The target was the HigA family addiction module antitoxin from Rosenbergiella epipactidis.

Target sequence: MSVMRNTPHPGRYIEEERAYLDISVQELANALGVPTIEITQLIEERISLTPDMARRLANVIGSTPEMWMRLNHSHRSKRT

Starting nanobody, numbered sequentially along the chain: QVQLVESGGGSVQAGGSLRLSCAASGKTVSDLNWGWFRQAPGKEREGVAALLPVFGKGYYADSVKGRFTVSLDNAKNTVYLQMNSLKPEDTALYYCAAQGPPTVAPLGVGSYDYWGQGTQVTVSA

Folding the sequences together gives this model.
Amino acid sequence: MSVMRNTPHPGRYIEEERAYLDISVQELANALGVPTIEITQLIEERISLTPDMARRLANVIGSTPEMWMRLNHSHRSKRT
Amino acid sequence: QVQLVESGGGSVQAGGSLRLSCAASGKTVSDLNWGWFRQAPGKEREGVAALLPVFGKGYYADSVKGRFTVSLDNAKNTVYLQMNSLKPEDTALYYCAAQGPPTVAPLGVGSYDYWGQGTQVTVSA
Repeated sequence: MSVMRNTPHPGRYIEEERAYLDISVQELANALGVPTIEITQLIEERISLTPDMARRLANVIGSTPEMWMRLNHSHRSKRT
Repeated sequence: QVQLVESGGGSVQAGGSLRLSCAASGKTVSDLNWGWFRQAPGKEREGVAALLPVFGKGYYADSVKGRFTVSLDNAKNTVYLQMNSLKPEDTALYYCAAQGPPTVAPLGVGSYDYWGQGTQVTVSA
């Protein structure tokens, strides 16, 4: 049995974890070693996740680079 | 590969203070995320404090907020839990725990793979 669902953009998971950890977008961007605008654009769902960002996210807020990229593909491959 | 040794436990009267230490070997303390947990007899182990050095951020259970402070000392490769205004309800075996980044739930027992042996804290009325 399989469940088909629209998954949220990876930016939603980034924002949820940022809020849970109670850190600012700037603090998250600094920890990731990237410009603040890149995190803002991900959270606003304006850009897709890159493999480099997936690696950085895994190192800083968890999961694996593969899981982050899977969320990105699942979002882009919308199904019902 | 990471070894953790707690110390600083003991008996104290209510209102008193203790500082627990967690000496680490095998890794620099600023390279890890840290949790302090406690377990009273017959109860589940619960998270009381955490420190995520990459954010410079401490996290605390509501029951200890304002009374407990977590910190680290890179020179001694040691993490501390300062416990002030102690209450009999704080009586428990206290553990330090560590994990390489990341930590999704800073106060969650499942977020940590490395554990110390525990140090007893007893607070008398």

All structures and binding outcomes described here were predicted by computation, and none was measured.

## Design 1

Phe55→His + Pro102→Arg + Thr103→Trp + Pro106→Ala decreased predicted affinity. These substitutions put a more polar ring in CDR2 and removed two prolines, which restrict backbone motion, from CDR3. Neither the starting nanobody nor the variant had a reliably modelled binding mode, so contacts could not explain the decrease.

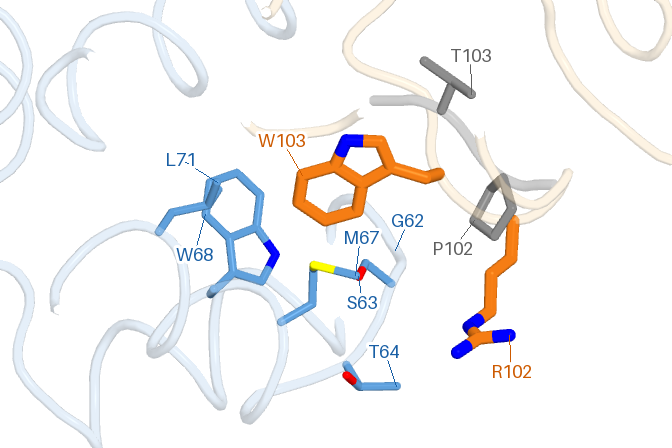
Pro102→Arg + Thr103→Trp near target Ser63, Met67 and Trp68, with the earlier binder overlaid on the new pose; old side chains are gray, new ones orange and target residues blue. Only one of the repeated predictions is pictured each time, with dashes for its possible hydrogen bonds; a bond that most other predictions lack is treated as absent in the text.

## Design 2

Leu52→Arg + Phe55→Gly + Pro102→Ala + Val104→Trp was computed to be unfavorable. CDR2 gave up two hydrophobic side chains while CDR3 gained a large aromatic one. The nanobody's position on the target remained uncertain, and the starting sequence remained the parent sequence.

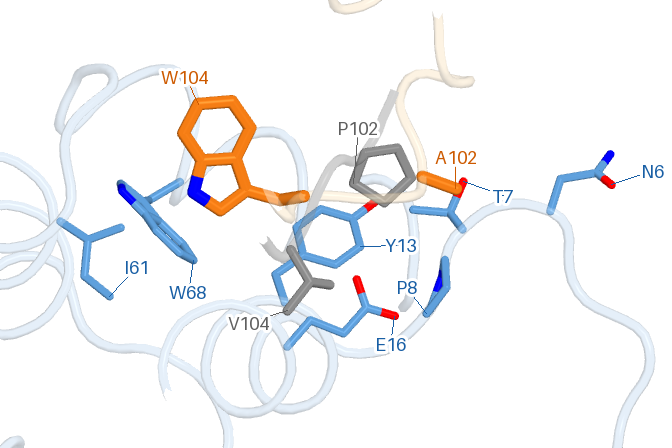
Pro102→Ala + Val104→Trp near target Tyr13, Ile61 and Trp68, with the earlier binder overlaid.

## Design 3

With Leu52→Tyr + Phe55→Gly + Lys57→Arg + Val104→Tyr, predicted affinity fell. Again no dependable pose emerged. Every design so far had removed the binder's Phe55, a tentative hint that its nonpolar ring was useful.

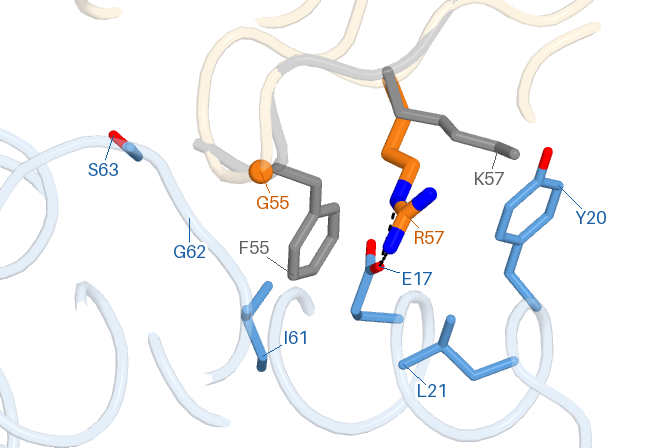
Phe55→Gly + Lys57→Arg near target Tyr20, Leu21 and Ile61, with the earlier binder overlaid.

## Design 4

Tyr59→Trp + Val104→Phe left predicted affinity essentially unchanged. Larger rings in CDR2 and CDR3 offered more surface for burial, but the model still could not place the nanobody with confidence. The substitutions were not kept.

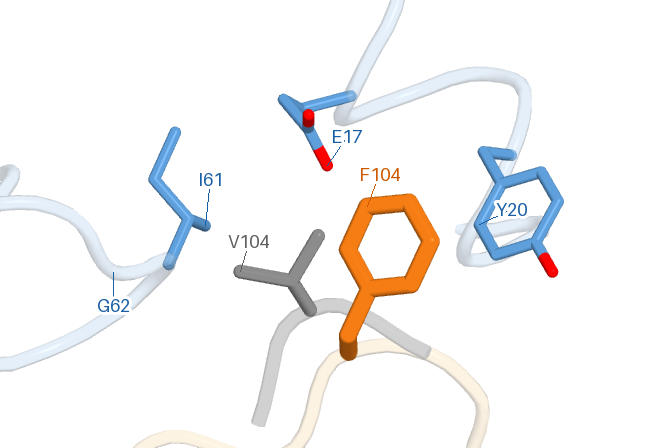
Val104→Phe beside target Glu17, Tyr20 and Ile61.

## Design 5

Pro102→Gly + Val104→Lys was computed to be roughly neutral. Added flexibility and a positive charge in CDR3 left the binding mode unresolved, and the parent sequence was retained.

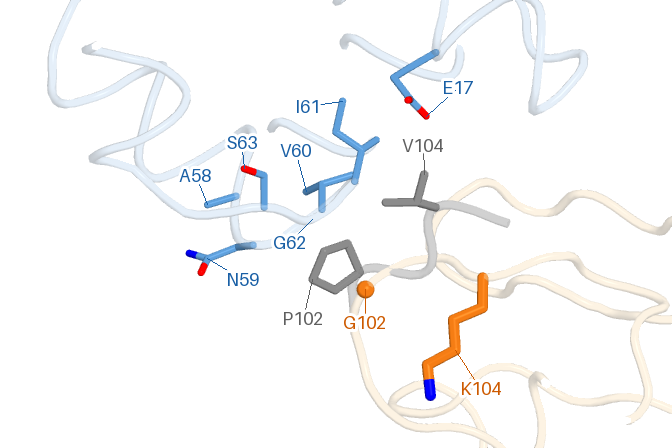
Pro102→Gly + Val104→Lys beside target Glu17 and the stretch from Ala58 to Ser63.

## Design 6

Predicted affinity decreased with Leu52→Asp + Val54→Ile. Of these CDR2 substitutions, the first was chemically more drastic, exchanging a hydrocarbon for a carboxylate that is costly to bury. Without a trustworthy pose, however, the cause stayed unknown.

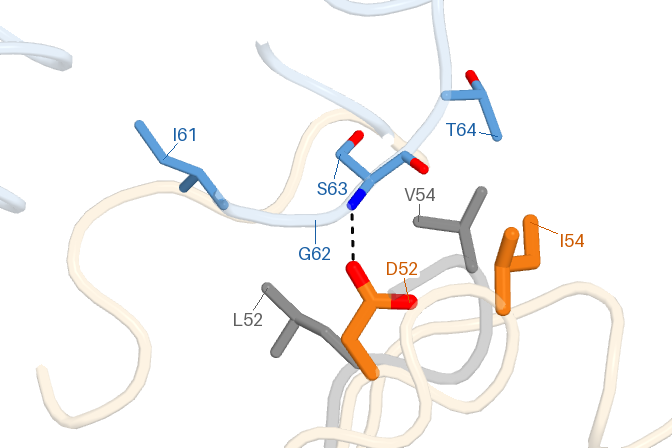
Leu52→Asp + Val54→Ile near target Ile61 to Thr64, with the earlier binder overlaid.

## Design 7

Pro106→Leu + Leu107→Phe increased predicted affinity. A defined pose appeared for the first time. In CDR3, Leu106 lay against Tyr20 and Leu21 of a target helix and formed a backbone hydrogen bond with Tyr20, while Phe107 only grazed that tyrosine.

Leucine suits such a nonpolar patch and, unlike proline, has a backbone NH to donate. The contacts therefore pointed to position 106, although the two substitutions were not separated. Both entered the parent sequence.

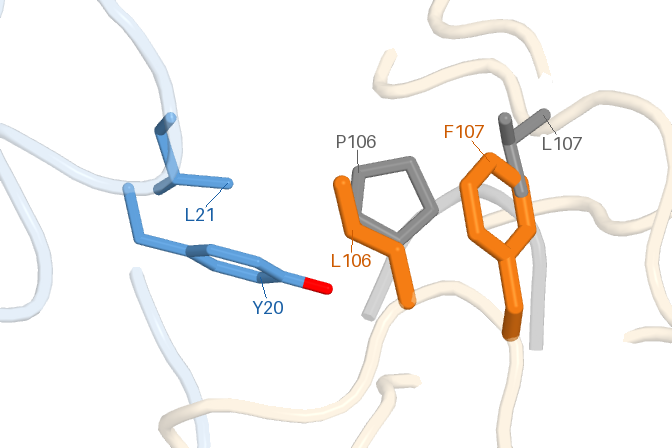
Pro106→Leu + Leu107→Phe beside target Tyr20 and Leu21.

## Design 8

Lys57→Tyr + Phe107→Ile was computed to be strongly unfavorable. In the parent sequence, Lys57 of CDR2 rested against target Asp22, forming a salt bridge with its carboxylate and a hydrogen bond to its backbone. The variant had no reliable pose. Uncharged tyrosine cannot form that salt bridge, which plausibly mattered more than altering the light contact between Phe107 and target Tyr20.

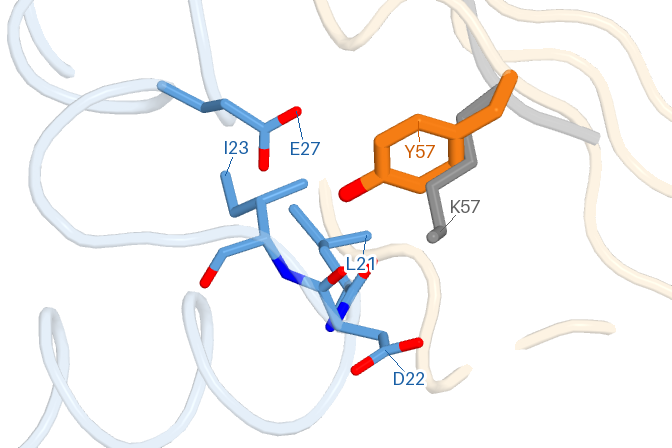
Lys57→Tyr near target Leu21, Asp22 and Ile23, overlaid on the parent's pose.

## Design 9

Leu52→Pro + Phe55→Ile + Tyr59→Asn + Thr103→Ser sharply decreased predicted affinity. The CDR2 residues had covered a hydrophobic surface. Leu52 met target Leu21, and Phe55 lay among target Ile23, Leu28, Ala31 and Val60. Tyr59 both packed against target Leu21 and hydrogen-bonded to its backbone, whereas Thr103 in CDR3 merely brushed target Glu17 and Ile61.

Smaller side chains probably left this surface poorly covered, and the defined pose disappeared.

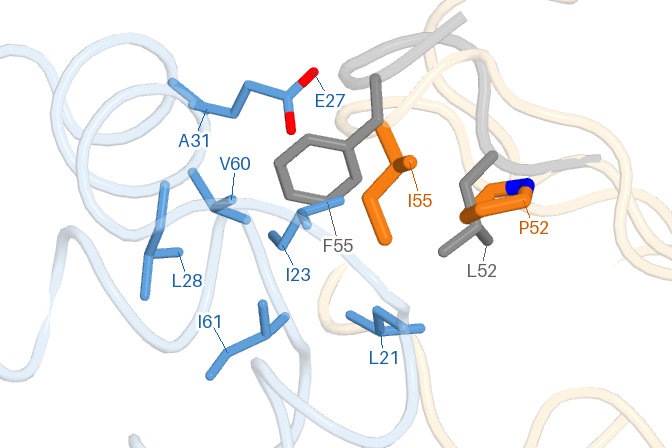
Leu52→Pro + Phe55→Ile near target Leu21, Ile23, Ala31 and Val60, overlaid on the parent's pose.

## Design 10

Tyr59→Leu + Leu106→Val caused a large drop in predicted affinity. Both original residues had contacted target Leu21, one from CDR2 and the other from CDR3. Leucine lacks tyrosine's hydrogen-bonding hydroxyl, and valine has a shorter reach than leucine. The model no longer settled on a pose, suggesting that hydrophobicity alone was insufficient at one or both positions.

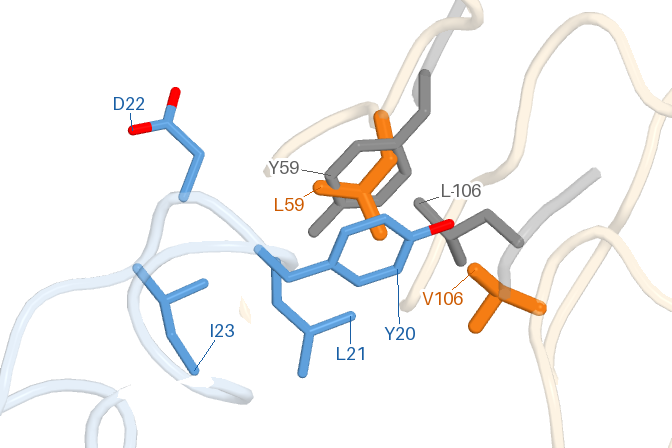
Tyr59→Leu + Leu106→Val beside target Tyr20 to Ile23.

## Design 11

The computed effect of Leu52→Val + Val54→Thr + Tyr59→His + Leu106→Phe was strongly unfavorable. Three substitutions reshaped side chains surrounding target Leu21, and the fourth introduced a hydroxyl where Val54 had packed against target Ala31. Histidine can form hydrogen bonds but does not reach as far as tyrosine. Any of these changes could have cost the design its defined pose.

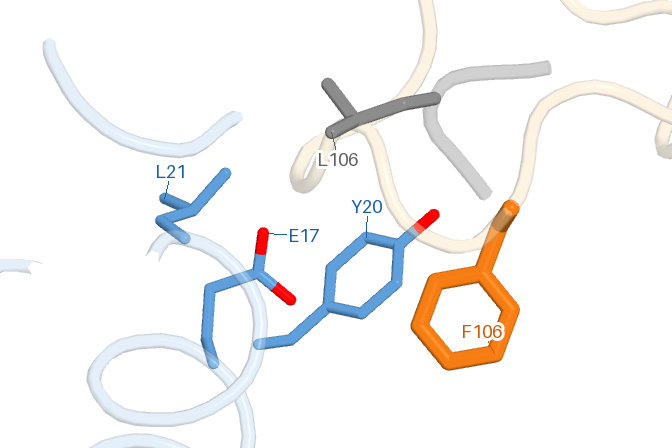
Leu106→Phe near target Glu17, Tyr20 and Leu21, overlaid on the parent's pose.

## Design 12

Predicted affinity fell steeply with Leu52→Ala + Lys57→Arg + Leu106→Arg + Phe107→Met. Arg57 preserved the charge that had paired with target Asp22, but Ala52 offered little to pack against target Leu21, and Arg106 brought a charge to the position facing target Tyr20 and Leu21. No credible pose remained. Lost nonpolar packing was a likely cause, so whether arginine alone could replace Lys57 stayed open.

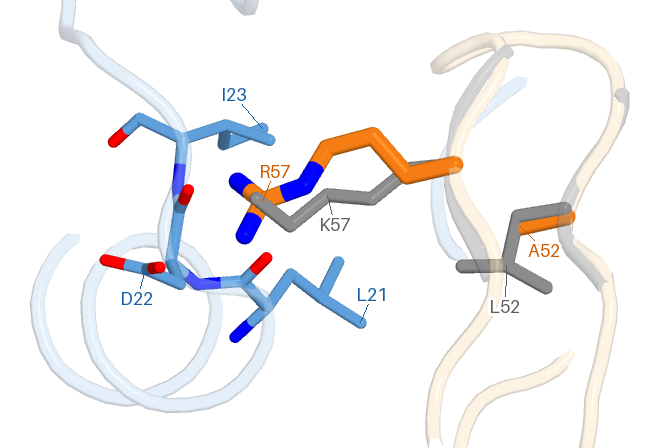
Leu52→Ala + Lys57→Arg near target Leu21, Asp22 and Ile23, overlaid on the parent's pose.

## Design 13

Tyr59→Val + Thr103→Met + Leu106→Ile + Phe107→Met greatly decreased predicted affinity. Thr103 and Phe107 had been peripheral, whereas Tyr59 and Leu106 had supplied both packing and hydrogen bonds at target Tyr20 and Leu21. Valine has neither the ring nor the hydroxyl of tyrosine, which may partly explain why the binding mode became uncertain.

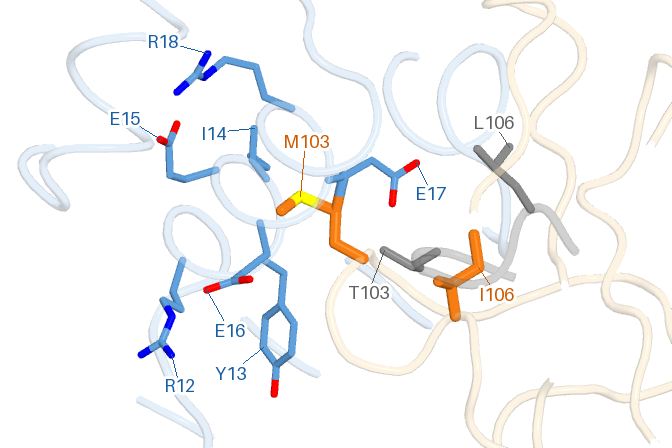
Thr103→Met + Leu106→Ile with target Arg12 to Arg18.

## Design 14

Leu52→Ile + Ala105→Thr + Leu106→Ile + Phe107→Ile was computed to be highly unfavorable. Tyr59 and Lys57 were intact, yet the pose was lost. All four new residues branch at the β-carbon, close to the backbone. Such branching may have spoiled the fit of positions 52 and 106 against target Leu21, or distorted the CDR3 segment where Ala105 and Phe107 had skimmed target Tyr20.

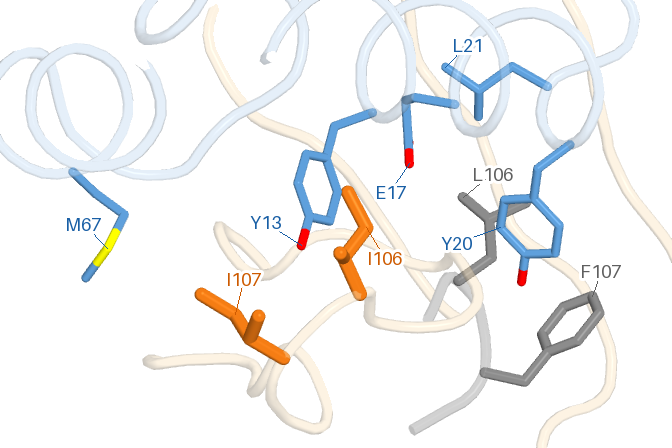
Leu106→Ile + Phe107→Ile near target Glu17, Tyr20 and Leu21, overlaid on the parent's pose.

## Design 15

With Pro101→His + Val104→Met, predicted affinity rose. Both CDR3 positions had been underused: Pro101 made no persistent contact, and Val104 only skirted target Glu17 and Tyr20. His101 now hydrogen-bonded to the backbone of target Ser63. Met104 packed against target Tyr20, Leu21 and Ile61 and made a backbone hydrogen bond with Tyr20.

Methionine's long, flexible side chain probably reached nonpolar surface that valine could not. Leu106 lost its hydrogen bond to target Tyr20 and its packing against Leu21, so the interface was rearranged as well as extended. The pair was carried forward.

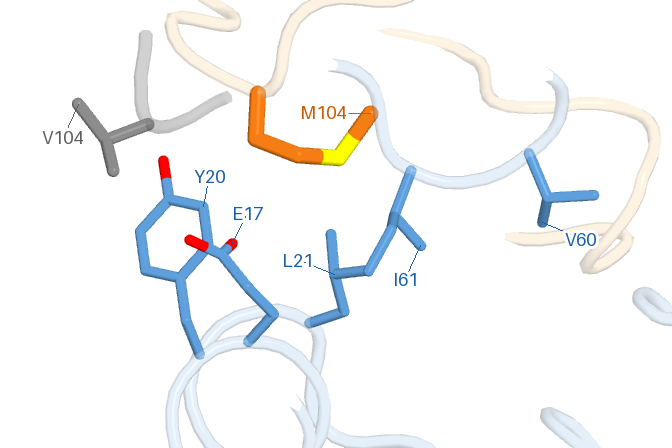
Val104→Met near target Tyr20, Leu21 and Ile61, with the earlier binder overlaid.

## Design 16

Ser30→Asn + Val54→Ile + Pro102→Gly + Thr103→Val was computed to be favorable. Pro102 had lain loosely along target Ala58 to Ser63, whereas Gly102 formed backbone-to-backbone hydrogen bonds with Ala58 and Asn59. Glycine's free NH and lack of a side chain suit such a close approach. Ile54 kept the contact with target Ala31, and Val103 gained slight contact with target Glu17, Ile61 and Gly62. Position 30, in CDR1, made no steady contact before or after.

Other binder residues readjusted. Leu106 recovered its hydrogen bond to target Tyr20 and its packing against Leu21. Met104 lost its bond to target Tyr20 and now lay against Glu17, Ser63 and Trp68. His101 was left only grazing target Ala58 and Asn59, and Phe55 no longer packed against target Leu21 or Leu28.

Gly102 offered the clearest explanation, but it had been part of the neutral design 5, so any benefit probably depended on its surroundings. All four substitutions joined the parent sequence.

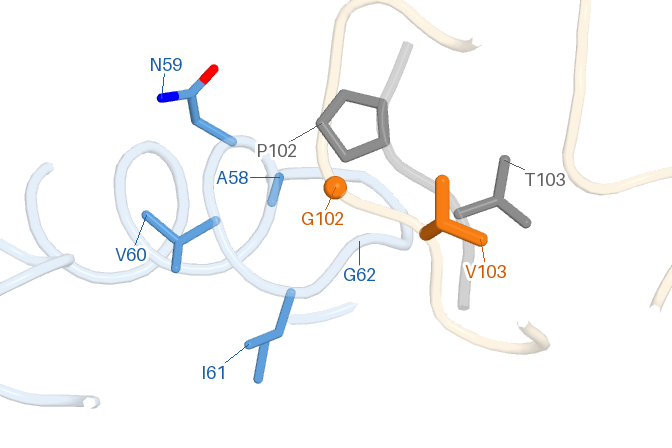
Pro102→Gly + Thr103→Val beside target Ala58 to Gly62.

## Design 17

Tyr59→Arg + Phe107→Tyr produced a large decrease in predicted affinity. The second substitution only added a hydroxyl to a ring at the edge of target Tyr20. The first replaced the aromatic side chain that packed against target Leu21 and bonded to its backbone with a flexible, charged one. That seemed the likelier reason the model could no longer place the nanobody reliably.

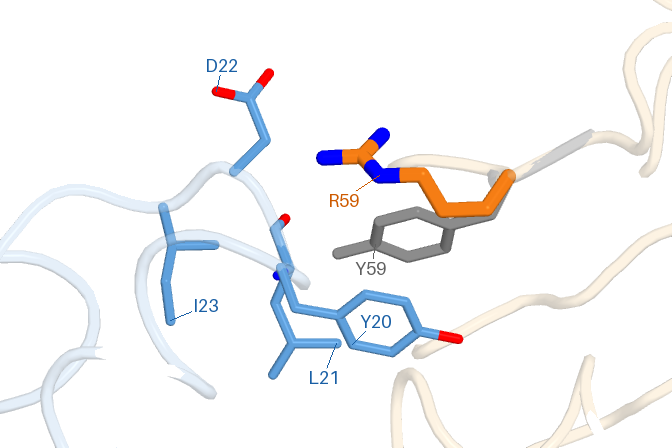
Tyr59→Arg near target Tyr20 to Ile23, overlaid on the parent's pose.

## Design 18

Ile54→Val + Tyr59→Met + Ala105→Leu + Leu106→Phe was computed to be very unfavorable. The pose again became uncertain. Valine at position 54 had previously packed against target Ala31, making it an unlikely cause. More plausibly, Met59 could not reproduce the hydrogen bond to target Leu21, or the bulkier residues at 105 and 106 crowded target Tyr20.

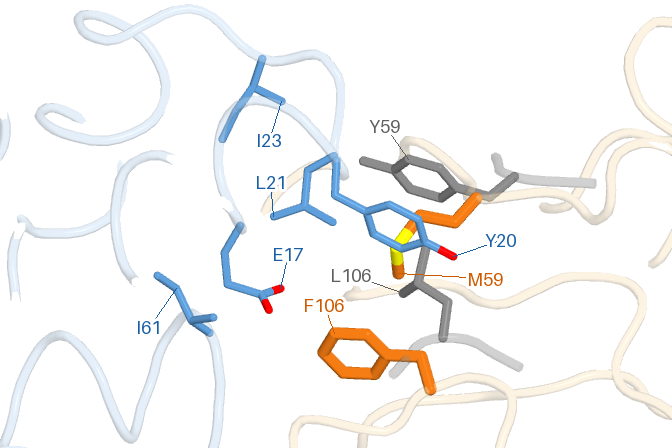
Tyr59→Met + Leu106→Phe beside target Tyr20, Leu21 and Ile23.

## Design 19

Predicted affinity decreased greatly with His101→Arg + Gly102→Pro + Val103→Thr + Met104→Arg. Here a defined pose survived. Pro102 packed against target Gly62 but, lacking a backbone NH, did not reproduce glycine's hydrogen bonds with target Ala58 and Asn59. Arg104 made no lasting contact where methionine had met target Glu17, Ser63 and Trp68, despite the opposite charge on Glu17. Arg101 and Thr103 touched the target only lightly.

Ile54 gained packing against target Val60, but Leu106 lost its packing against target Leu21. The CDR3 losses together probably accounted for the decrease, and the parent sequence was retained.

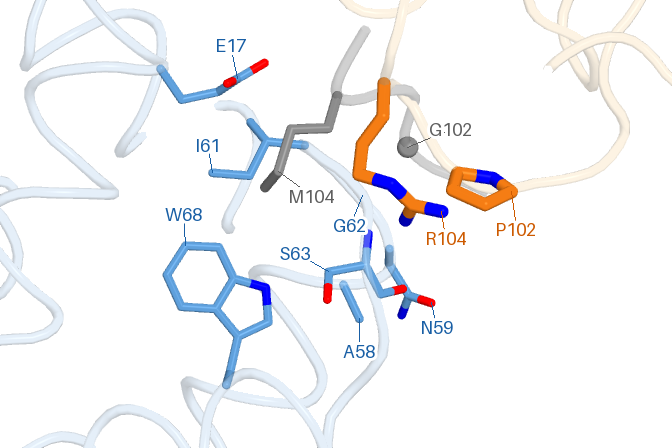
Gly102→Pro + Met104→Arg beside target Glu17, Ala58, Asn59, Ser63 and Trp68.

## The resulting nanobody

Design 16 was the best overall, combining its own substitutions with those of designs 7 and 15. Its predicted affinity was far higher than that of the starting nanobody, and its interface was modelled with moderate confidence.

Final sequence: QVQLVESGGGSVQAGGSLRLSCAASGKTVNDLNWGWFRQAPGKEREGVAALLPIFGKGYYADSVKGRFTVSLDNAKNTVYLQMNSLKPEDTALYYCAAQGHGVMALFGVGSYDYWGQGTQVTVSA

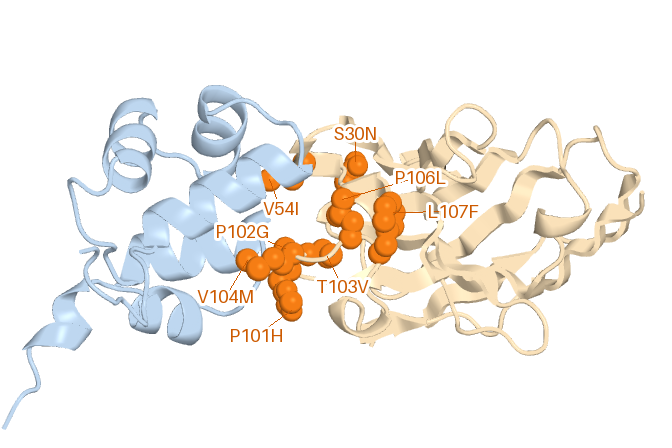
The whole final complex, with the target pale blue, the binder pale orange and side chains that differ from the start shown as orange spheres.

In CDR2, the predictions favored hydrophobic side chains at Ile54, against target Ala31, and Phe55, against target Ile23, Ala31 and Val60. They also favored the positive charge of Lys57 opposite target Asp22, and the ring and hydroxyl of Tyr59 at target Leu21.

In CDR3, they favored a residue able to pair its backbone closely with target Ala58 and Asn59, as Gly102 did. A long, uncharged Met104 suited target Glu17, Ser63 and Trp68, while Leu106 suited target Tyr20 and Leu21.

Once a pose existed, every design that replaced the binder's Leu52, Lys57, Tyr59 or Leu106 was computed to be strongly unfavorable, even when the replacements were chemically similar. Because substitutions always came in groups, individual requirements remained inferences. On that evidence, the predictions favored preserving the side chains around target Leu21 and Asp22, avoiding proline at binder positions 102 and 106, and keeping charge away from 104 and 106.